A tyrosine in a loop near the N-terminus stood out at this site, where both chains of the starting antibody Fv met its ring. The target was an SH3b domain-containing protein from Micrococcaceae, possibly just one domain of it. None of these antibodies was made or assayed, so every structure and binding effect is a prediction.

Target: MVSTPYGREPYVRVELPDLGTVDAKVRRWTKTRVLILWETEHHDKQSAWVPAEWVTRISRAESRWQDPYDL

Starting Fv: VH: EVQLQQSGAELVRPGASVKLSCTTSGFTFTDYHSHWVKQRPEQGLEWIGRLFPDEDDRKYDPKFQGKATITVDTSSNTAYLHLSSLTSEDTAVYYCDGRSKERSMDYWGPGTSVTVSS VL: DIVMTQSPSSLTVTTGEKVTMTCKSSQSLLFGYIKENFLTWYQQKPGQSPKLLIYWASTRASGVPDRFTGSGSGTDFTLSISGVQAEDLAVYYCQNNFDDDYTFGAGTKLELK

The predicted pose of the binder on its target:
């Protein structure tokens, strides 16, 4: 289980089975799984471990949700 | 300002154990990942292990399995490195490296010198 | 363990010159799903603790002068210093941050003539 040592966490777009497309940050990963973080429209913080093949890298500018406290 | 403070130099006999401390100020301990690094005299850096306190997850380099143990006291924002069965190969400076969970910070302590002499 | 190989072991240069040093990993540090290389560079000046210099192979840490450039991908990485200054005298280490292994290279020592 690995994380970034420093700096802005990368953004990804993920297709979730029951939620559809979610734009999120990556907090941690293994070779096969990624821990994604995002907020719902009601500002509830969410996290999930997902298969790595479900994610597509996006820029922060492309993300529909942007952490307001990003560096 | 965030700072890491490390315990003072240790002079110990072969076969003994030591407990080195690393105390953080300026952020909550559960908000960062703790790494420990060894540097023998005139040598490079060796990664010992790390602690992710929010998952209670520890990992060690195989060379330090059975030698090193990382523990934490969250109430005092202190991580500890325990070294057992000391030999002359353990004579080194030991650094703690704190990496913020919020990904903005990478802090190194000043290092603790451990000298193992007969 | 992922083996990190740095070369050369030392460099001697004059101020104002460009220096280049390399770091090679035994396995790719590119996480293709995120398209990031999880390779970190540290600077350790004489008598000091290591200091984060570059992360994700090419992103300078806060406060690092732009004369420091990290580049490379996969298994081959380069640290370059354009216009070396006296304060750049240090040992430079690369570290794997990809596979929960966090191993360091042996370092490249930068010396001034």
């Amino acid at each position: 289980m690995v994380s970034t040592p420093y700096g802005r966490e990368p953004y990804v777009r993920v297709e979730l089975p029951d939620l559809g497309t979610v734009d999120a940050k990556v907090r941690r990963w293994t070779k096969t799984r990624v821990l994604i973080l995002w907020e719902t429209e009601h500002h509830d913080k969410q996290s999930a471990w997902v298969p790595a093949e479900w994610v597509t890298r996006i820029s922060r500018a492309e993300s529909r949700w942007q952490d307001p406290y990003d560096l | 300002e965030v700072q890491l403070q490390q315990s003072g130099a240790e002079l110990v006999r072969p076969g003994a154990s030591v407990k080195l401390s690393c105390t953080t100020s300026g952020f909550t301990f559960t908000d960062y990942h703790s790494h420990w690094v060894k540097q023998r005299p005139e040598q490079g850096l060796e990664w010992i292990g790390r602690l992710f306190p929010d998952e209670d997850d520890r990992k060690y380099d195989p060379k330090f399995q059975g030698k090193a143990t990382i523990t934490v006291d969250t109430s005092s924002n202190t991580a500890y490195l325990h070294l057992s069965s000391l030999t002359s190969e353990d004579t080194a400076v030991y650094y703690c490296d704190g990496r913020s969970k919020e990904r903005s910070m990478d802090y190194w302590g000043p290092g603790t010198s451990v000298t193992v002499s007969s | 363990d992922i083996v990190m190989t740095q070369s050369p072991s030392s460099l001697t240069v004059t101020t104002g010159e460009k220096v280049t040093m390399t770091c090679k990993s035994s396995q790719s540090l590119l996480f293709g799903y995120i398209k990031e290389n999880f390779l970190t560079w540290y600077q350790q000046k004489p008598g000091q603790s290591p200091k984060l210099l570059i992360y994700w192979a090419s992103t300078r840490a806060s406060g690092v002068p732009d004369r420091f450039t990290g580049s490379g991908s996969g298994t081959d990485f380069t640290l370059s210093i354009s216009g070396v200054q006296a304060e750049d005298l240090a040992v430079y280490y690369c570290q794997n941050n990809f596979d929960d292994d966090y191993t360091f290279g042996a370092g490249t020592k930068l010396e001034l003539k």

Numbering runs sequentially along each chain. Antibody residues are labelled heavy or light, and unlabelled residues belong to the target.

At the start, the heavy chain surrounded Arg28 with an aromatic ring and acidic side chains. Light CDR-L1 covered Trp29 and reached Arg57, while light Asp99 paired with Lys31.

## Design 1: light 34 and 98

Light I34L with light F98Y scored above the starting Fv. Light Leu34 kept the backbone hydrogen bond to Arg57 and added contact with Val26 and Trp29, perhaps because leucine's branch, farther from the backbone, reached this hydrophobic patch more easily. Light 98 remained marginal with either ring, and heavy Arg99 lost Pro5. The pair became the working design.

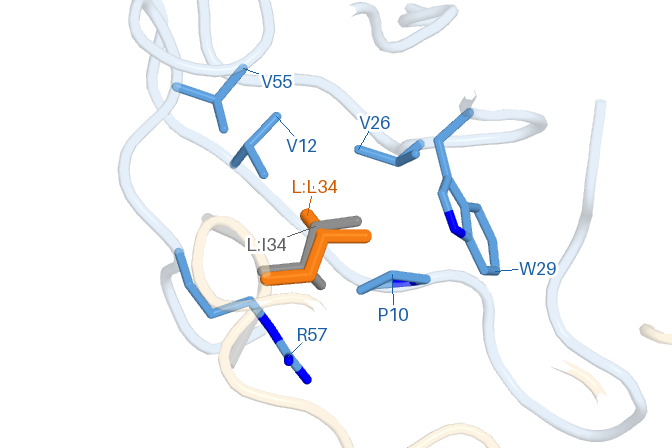
Light I34L near Val26, Trp29 and Arg57, with the old side chain gray, the new one orange and target residues blue. Throughout, dashed lines are the polar contacts of just the one model drawn; only those that persist from model to model count as bonds in the text.

## Design 2: heavy 104, light 36 and 55

With heavy S104L, light E36R and light Y55W, the modelled interface deteriorated sharply. No reliable pose emerged. Heavy Ser104 had touched Leu71, light Tyr55 had rested against Tyr6 and Gly7, and light Glu36 had formed a salt bridge with Arg57. Putting arginine opposite arginine was a plausible liability, though not tested alone.

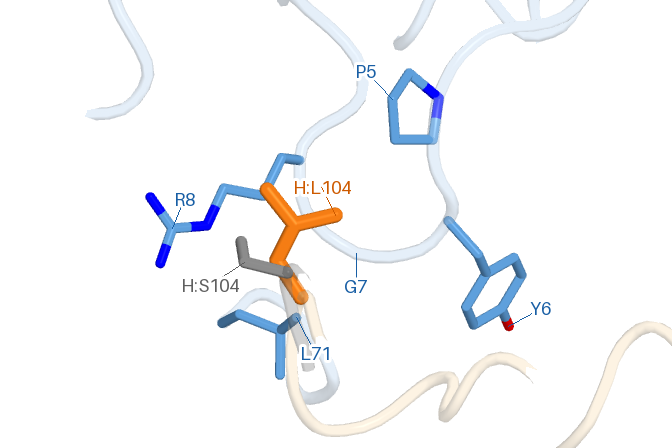
Heavy S104L with Tyr6, Gly7 and Leu71.

## Design 3: heavy 57, light 55

Heavy D57E plus light Y55N scored far below the working design. The Fv could not be placed with confidence. Heavy Asp57 had contacted Met1, and the small, polar light Asn55 may have been a poor substitute for a ring against Tyr6 and Gly7.

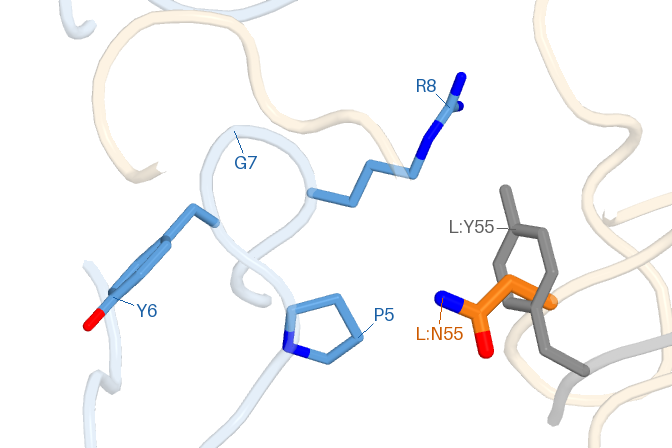
Light Y55N beside the loop from Pro5 to Arg8.

## Design 4: heavy 104, light 31

Heavy S104D and light F31L were predicted to weaken binding. The pose was again uncertain. The mutations put a charge where serine had met Leu71 and removed the ring lying against Trp29, Lys31 and Val34; either could have cost favorable packing.

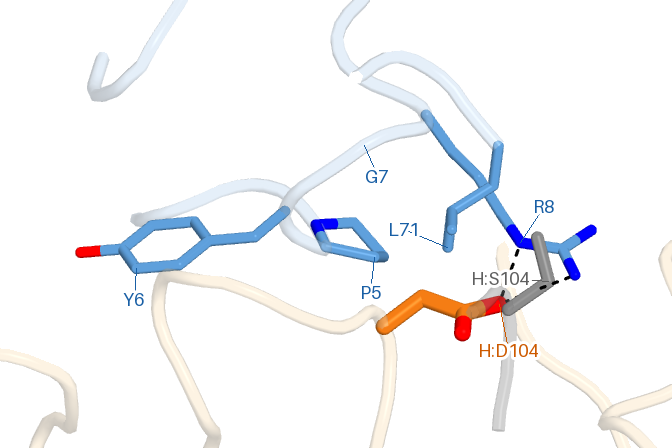
Heavy S104D with Tyr6, Gly7 and Leu71.

## Design 5: heavy 55, light 56

The modelled interface improved with heavy E55Q and light W56F. Heavy Gln55 gave up the salt bridge to Arg28 but stayed against it, reached Met1 and hydrogen-bonded to Trp49. Light Phe56 sat against Pro5 and Pro10, whereas the tryptophan had touched Thr4. Aromatic faces suit proline rings, which may have helped offset lost hydrogen bonds from heavy Arg99 and light Tyr42 to Tyr6. Both mutations were carried forward.

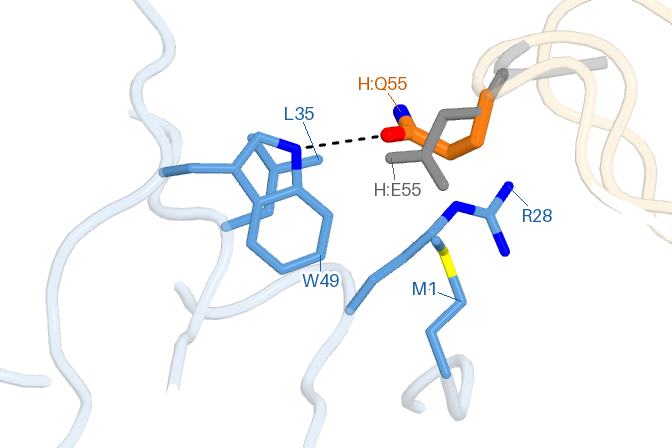
Heavy E55Q near Met1, Arg28 and Trp49, with the old binder laid onto the new pose.

## Design 6: heavy 54, light 55 and 98

Combining heavy D54Y, light Y55W and light Y98M scored well below the working design, and left no trustworthy pose. Heavy Asp54 had supplied a salt bridge to Arg28 that tyrosine could not replace. Light Tyr55 had by then been touching Pro5 and hydrogen-bonding to Arg8, and light Tyr98 had settled against Trp29, so several contacts were at stake together.

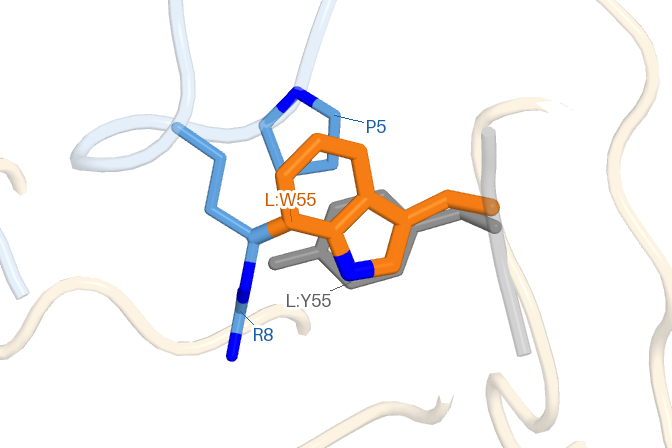
Light Y55W beside Pro5 and Arg8.

## Design 7: heavy 31, 57 and 100

Heavy D31E, D57G and S100Y were predicted to weaken binding greatly. The complex was too uncertain to show new contacts. Heavy Asp31 had touched Tyr6 and heavy Ser100 had grazed it, so larger replacements may have crowded that ring. Glycine also removed the side chain that had met Met1.

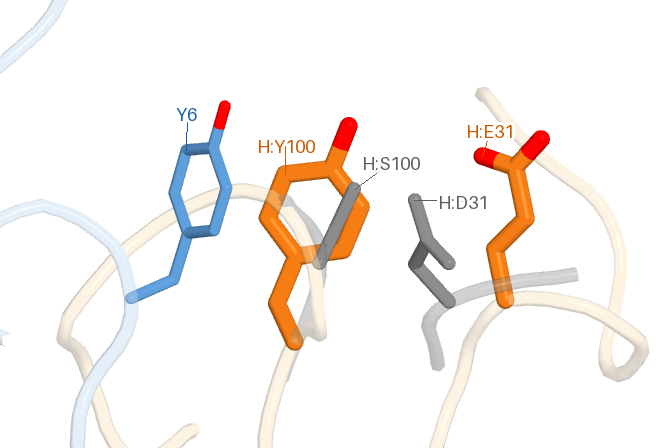
Heavy D31E and S100Y around Tyr6.

## Design 8: heavy 33, light 55

Heavy H33E together with light Y55I scored far above the working design. Like the histidine, heavy Glu33 hydrogen-bonded to Ser3, but it added a hydrogen bond to Tyr6 and a salt bridge to Arg28. A carboxylate suited this cluster of hydroxyls and positive charge. Light Ile55 kept contact with Pro5 and Arg8 without tyrosine's hydrogen bond. The credit could not be divided, and both mutations stayed.

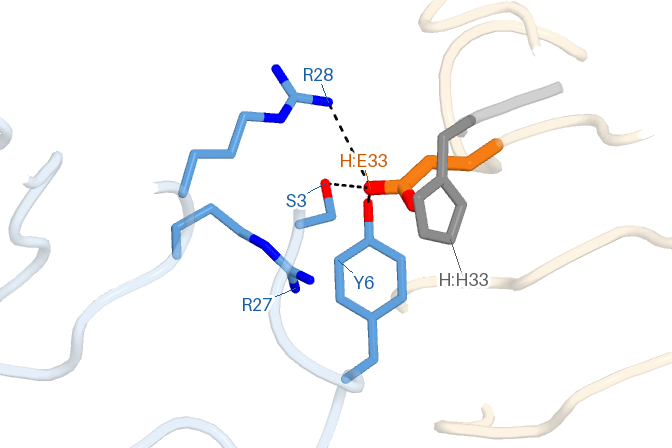
Heavy H33E among Ser3, Tyr6 and Arg28.

## Design 9: light 31, 34 and 60

Under light F31L, L34T and R60Q, the modelled interface deteriorated badly. No dependable pose was found. Light Phe31 and light Leu34 had both covered Trp29, so shrinking them together probably stripped hydrophobic contact from that patch. Light Arg60 had only brushed Arg8.

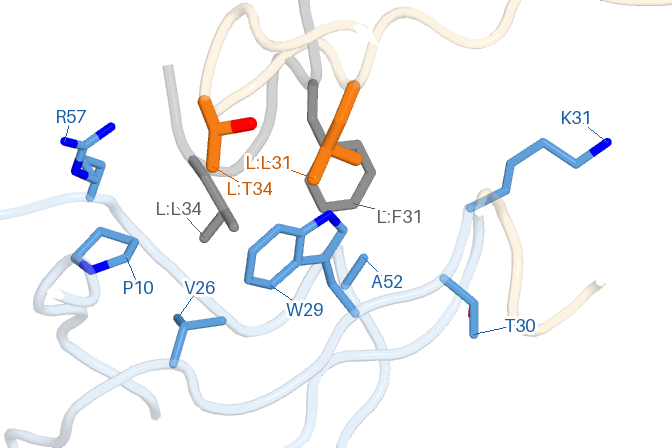
Light F31L and L34T near Val26, Trp29 and Lys31.

## Design 10: heavy 52 and 99

Heavy F52S with heavy R99W was predicted to weaken binding substantially. Heavy Phe52 had spanned Met1, Ser3 and Arg28, while serine hardly reached Arg28. Heavy Trp99 contacted Tyr6 as the arginine had, and heavy Glu33 lost its salt bridge. The missing phenyl ring was the more visible explanation.

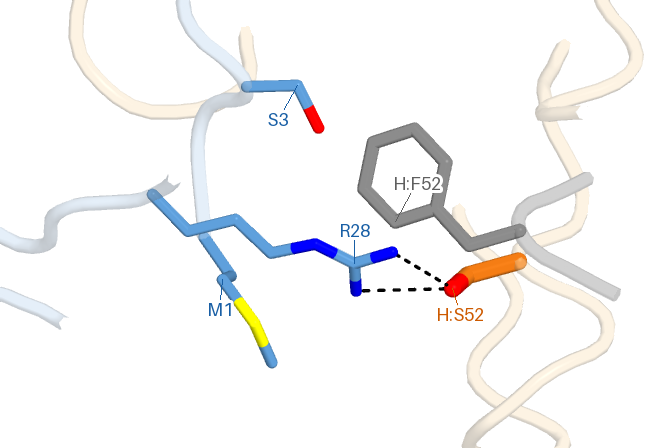
Heavy F52S with Met1, Ser3 and Arg28.

## Design 11: heavy 32, 104 and 106

Heavy Y32R, S104G and D106G were predicted to strengthen binding. Heavy Arg32 reached Tyr6, where the tyrosine had made no steady contact; arginine can pair favorably with an aromatic ring. However, heavy Gly104 gave up serine's hydrogen bonds to the backbone of Tyr6 and Gly7, heavy Glu33 lost its salt bridge, and light Leu34 left Trp29. Heavy 106 had no steady contact either way. The contacts only partly explained the gain, and all three mutations entered the working design.

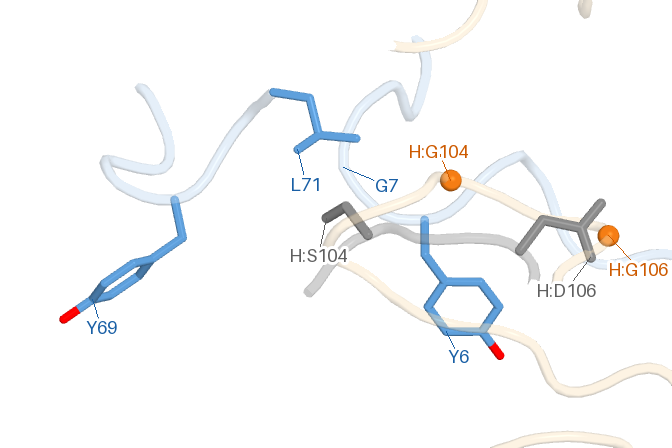
Heavy S104G and D106G with Tyr6, Gly7 and Leu71.

## Design 12: heavy 31 and 55

Heavy D31W and Q55Y scored far below the working design. Heavy Trp31 found no lasting contact where aspartate had skimmed Tyr6 and Arg28. Heavy Tyr55 kept Met1 and added Arg28, but the pose shifted, and heavy Arg32 and heavy Lys101 both lost Tyr6. The added bulk may have displaced the Fv.

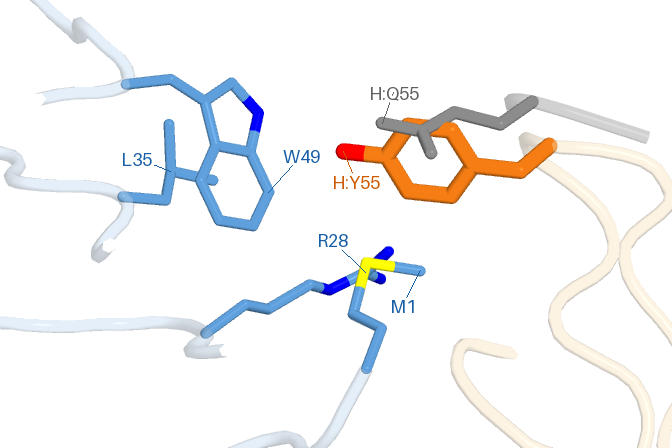
Heavy Q55Y near Met1, Arg28 and Trp49.

## Design 13: heavy 101, light 38

The modelled interface deteriorated markedly with heavy K101R and light F38Y. Heavy Arg101 kept Tyr6 and formed a salt bridge with Asp67, but lost Tyr69 and came close to the like-charged Lys45. Light Tyr38 retained Thr4 and Trp29, adding Val2 and a hydrogen bond to Trp29, and heavy Glu33 regained its salt bridge. Repulsion may have contributed, but the contacts did not account for so large a drop.

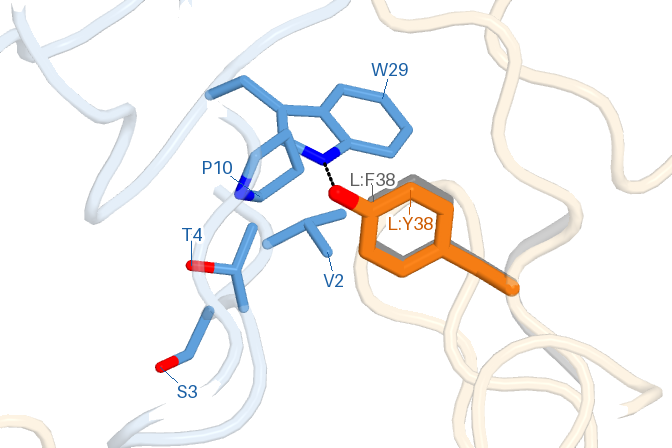
Light F38Y beside Val2, Thr4 and Trp29.

## Design 14: heavy 33 and 100, light 100

Heavy E33V, heavy S100L and light D100L scored far below the working design. Heavy Val33 could not keep the hydrogen bonds to Ser3 and Tyr6, and light Leu100 lost aspartate's hydrogen bond to the Met1 backbone. Heavy Leu100 only skirted Tyr6, like the serine. Polar partners had apparently been traded for little new packing.

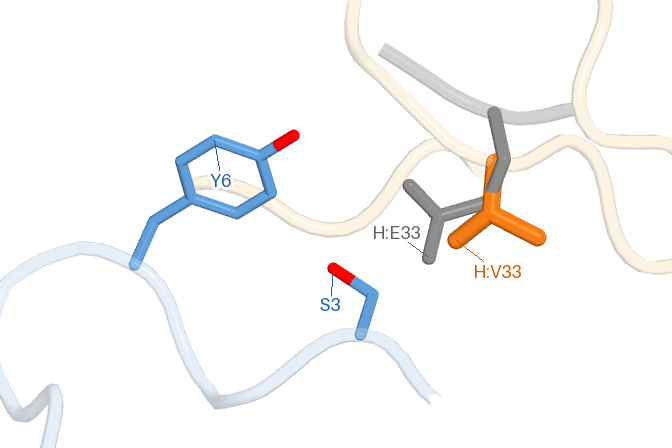
Heavy E33V with Ser3 and Tyr6.

## Design 15: heavy 32 and 101

For heavy R32G with K101Y, predicted binding weakened steeply. Heavy Gly32 lost Tyr6. Heavy Tyr101 kept it, touched Leu37 and hydrogen-bonded to Asp67, but left Tyr69 to heavy Glu102. Light Ile55 and light Thr59 also came away from Arg8. The new contacts seemingly did not repay these losses around the N-terminal loop.

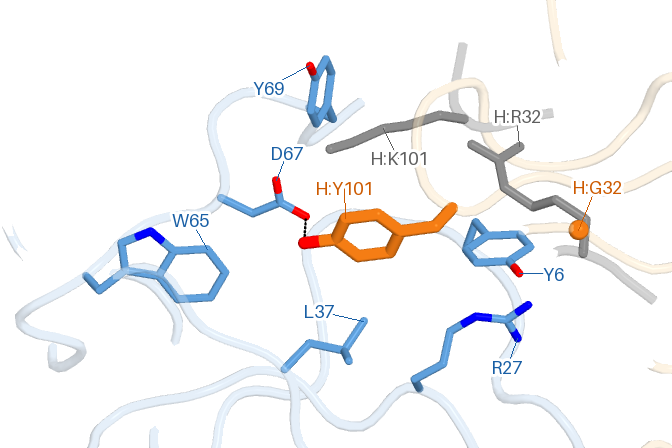
Heavy K101Y and R32G near Tyr6, Asp67 and Tyr69, with the old binder laid onto the new pose.

## The final design

Design 11 was the best overall and scored far above the starting Fv, with a confidently modelled interface. It carried heavy Y32R, H33E, E55Q, S104G and D106G, plus light I34L, Y55I, W56F and F98Y.

Final Fv: VH: EVQLQQSGAELVRPGASVKLSCTTSGFTFTDRESHWVKQRPEQGLEWIGRLFPDQDDRKYDPKFQGKATITVDTSSNTAYLHLSSLTSEDTAVYYCDGRSKERGMGYWGPGTSVTVSS VL: DIVMTQSPSSLTVTTGEKVTMTCKSSQSLLFGYLKENFLTWYQQKPGQSPKLLIIFASTRASGVPDRFTGSGSGTDFTLSISGVQAEDLAVYYCQNNYDDDYTFGAGTKLELK

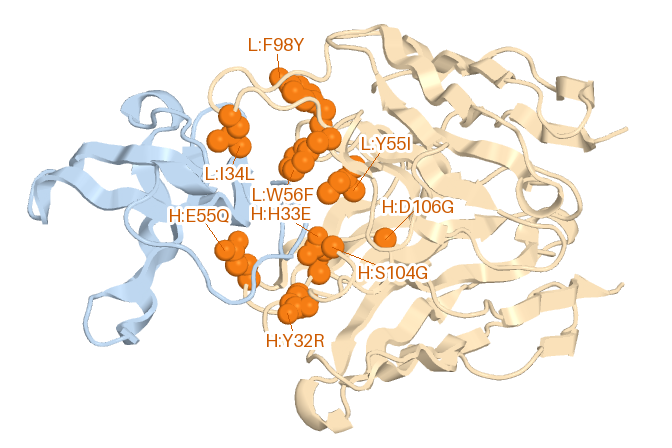
The final complex, with the target pale blue, the binder pale orange and side chains that differ from the start as orange spheres.

## What the predictions favored

Since mutations always came in groups, these preferences were inferences. Around Tyr6, the predictions favored long basic side chains at heavy 32, 99 and 101, and glutamate at heavy 33 to hydrogen-bond with Ser3 and Tyr6. Pro5 suited the hydrophobic light Ile55 and light Phe56.

Arg28 was best met by an aromatic ring at heavy 52 and an acid at heavy 54, with neutral glutamine acceptable at heavy 55. The patch around Trp29 and Val26 favored phenylalanine at light 31 and 38 and leucine at light 34. Acids at light 36, 99 and 100 complemented Arg57, Lys31 and the Met1 backbone, respectively.

The predictions argued against removing those rings or acids, adding bulk at heavy 31, 100 or 104, and placing tryptophan or asparagine at light 55. They also disfavored new positive charge near Arg57 or Lys45, and extra contacts gained at the expense of Tyr6.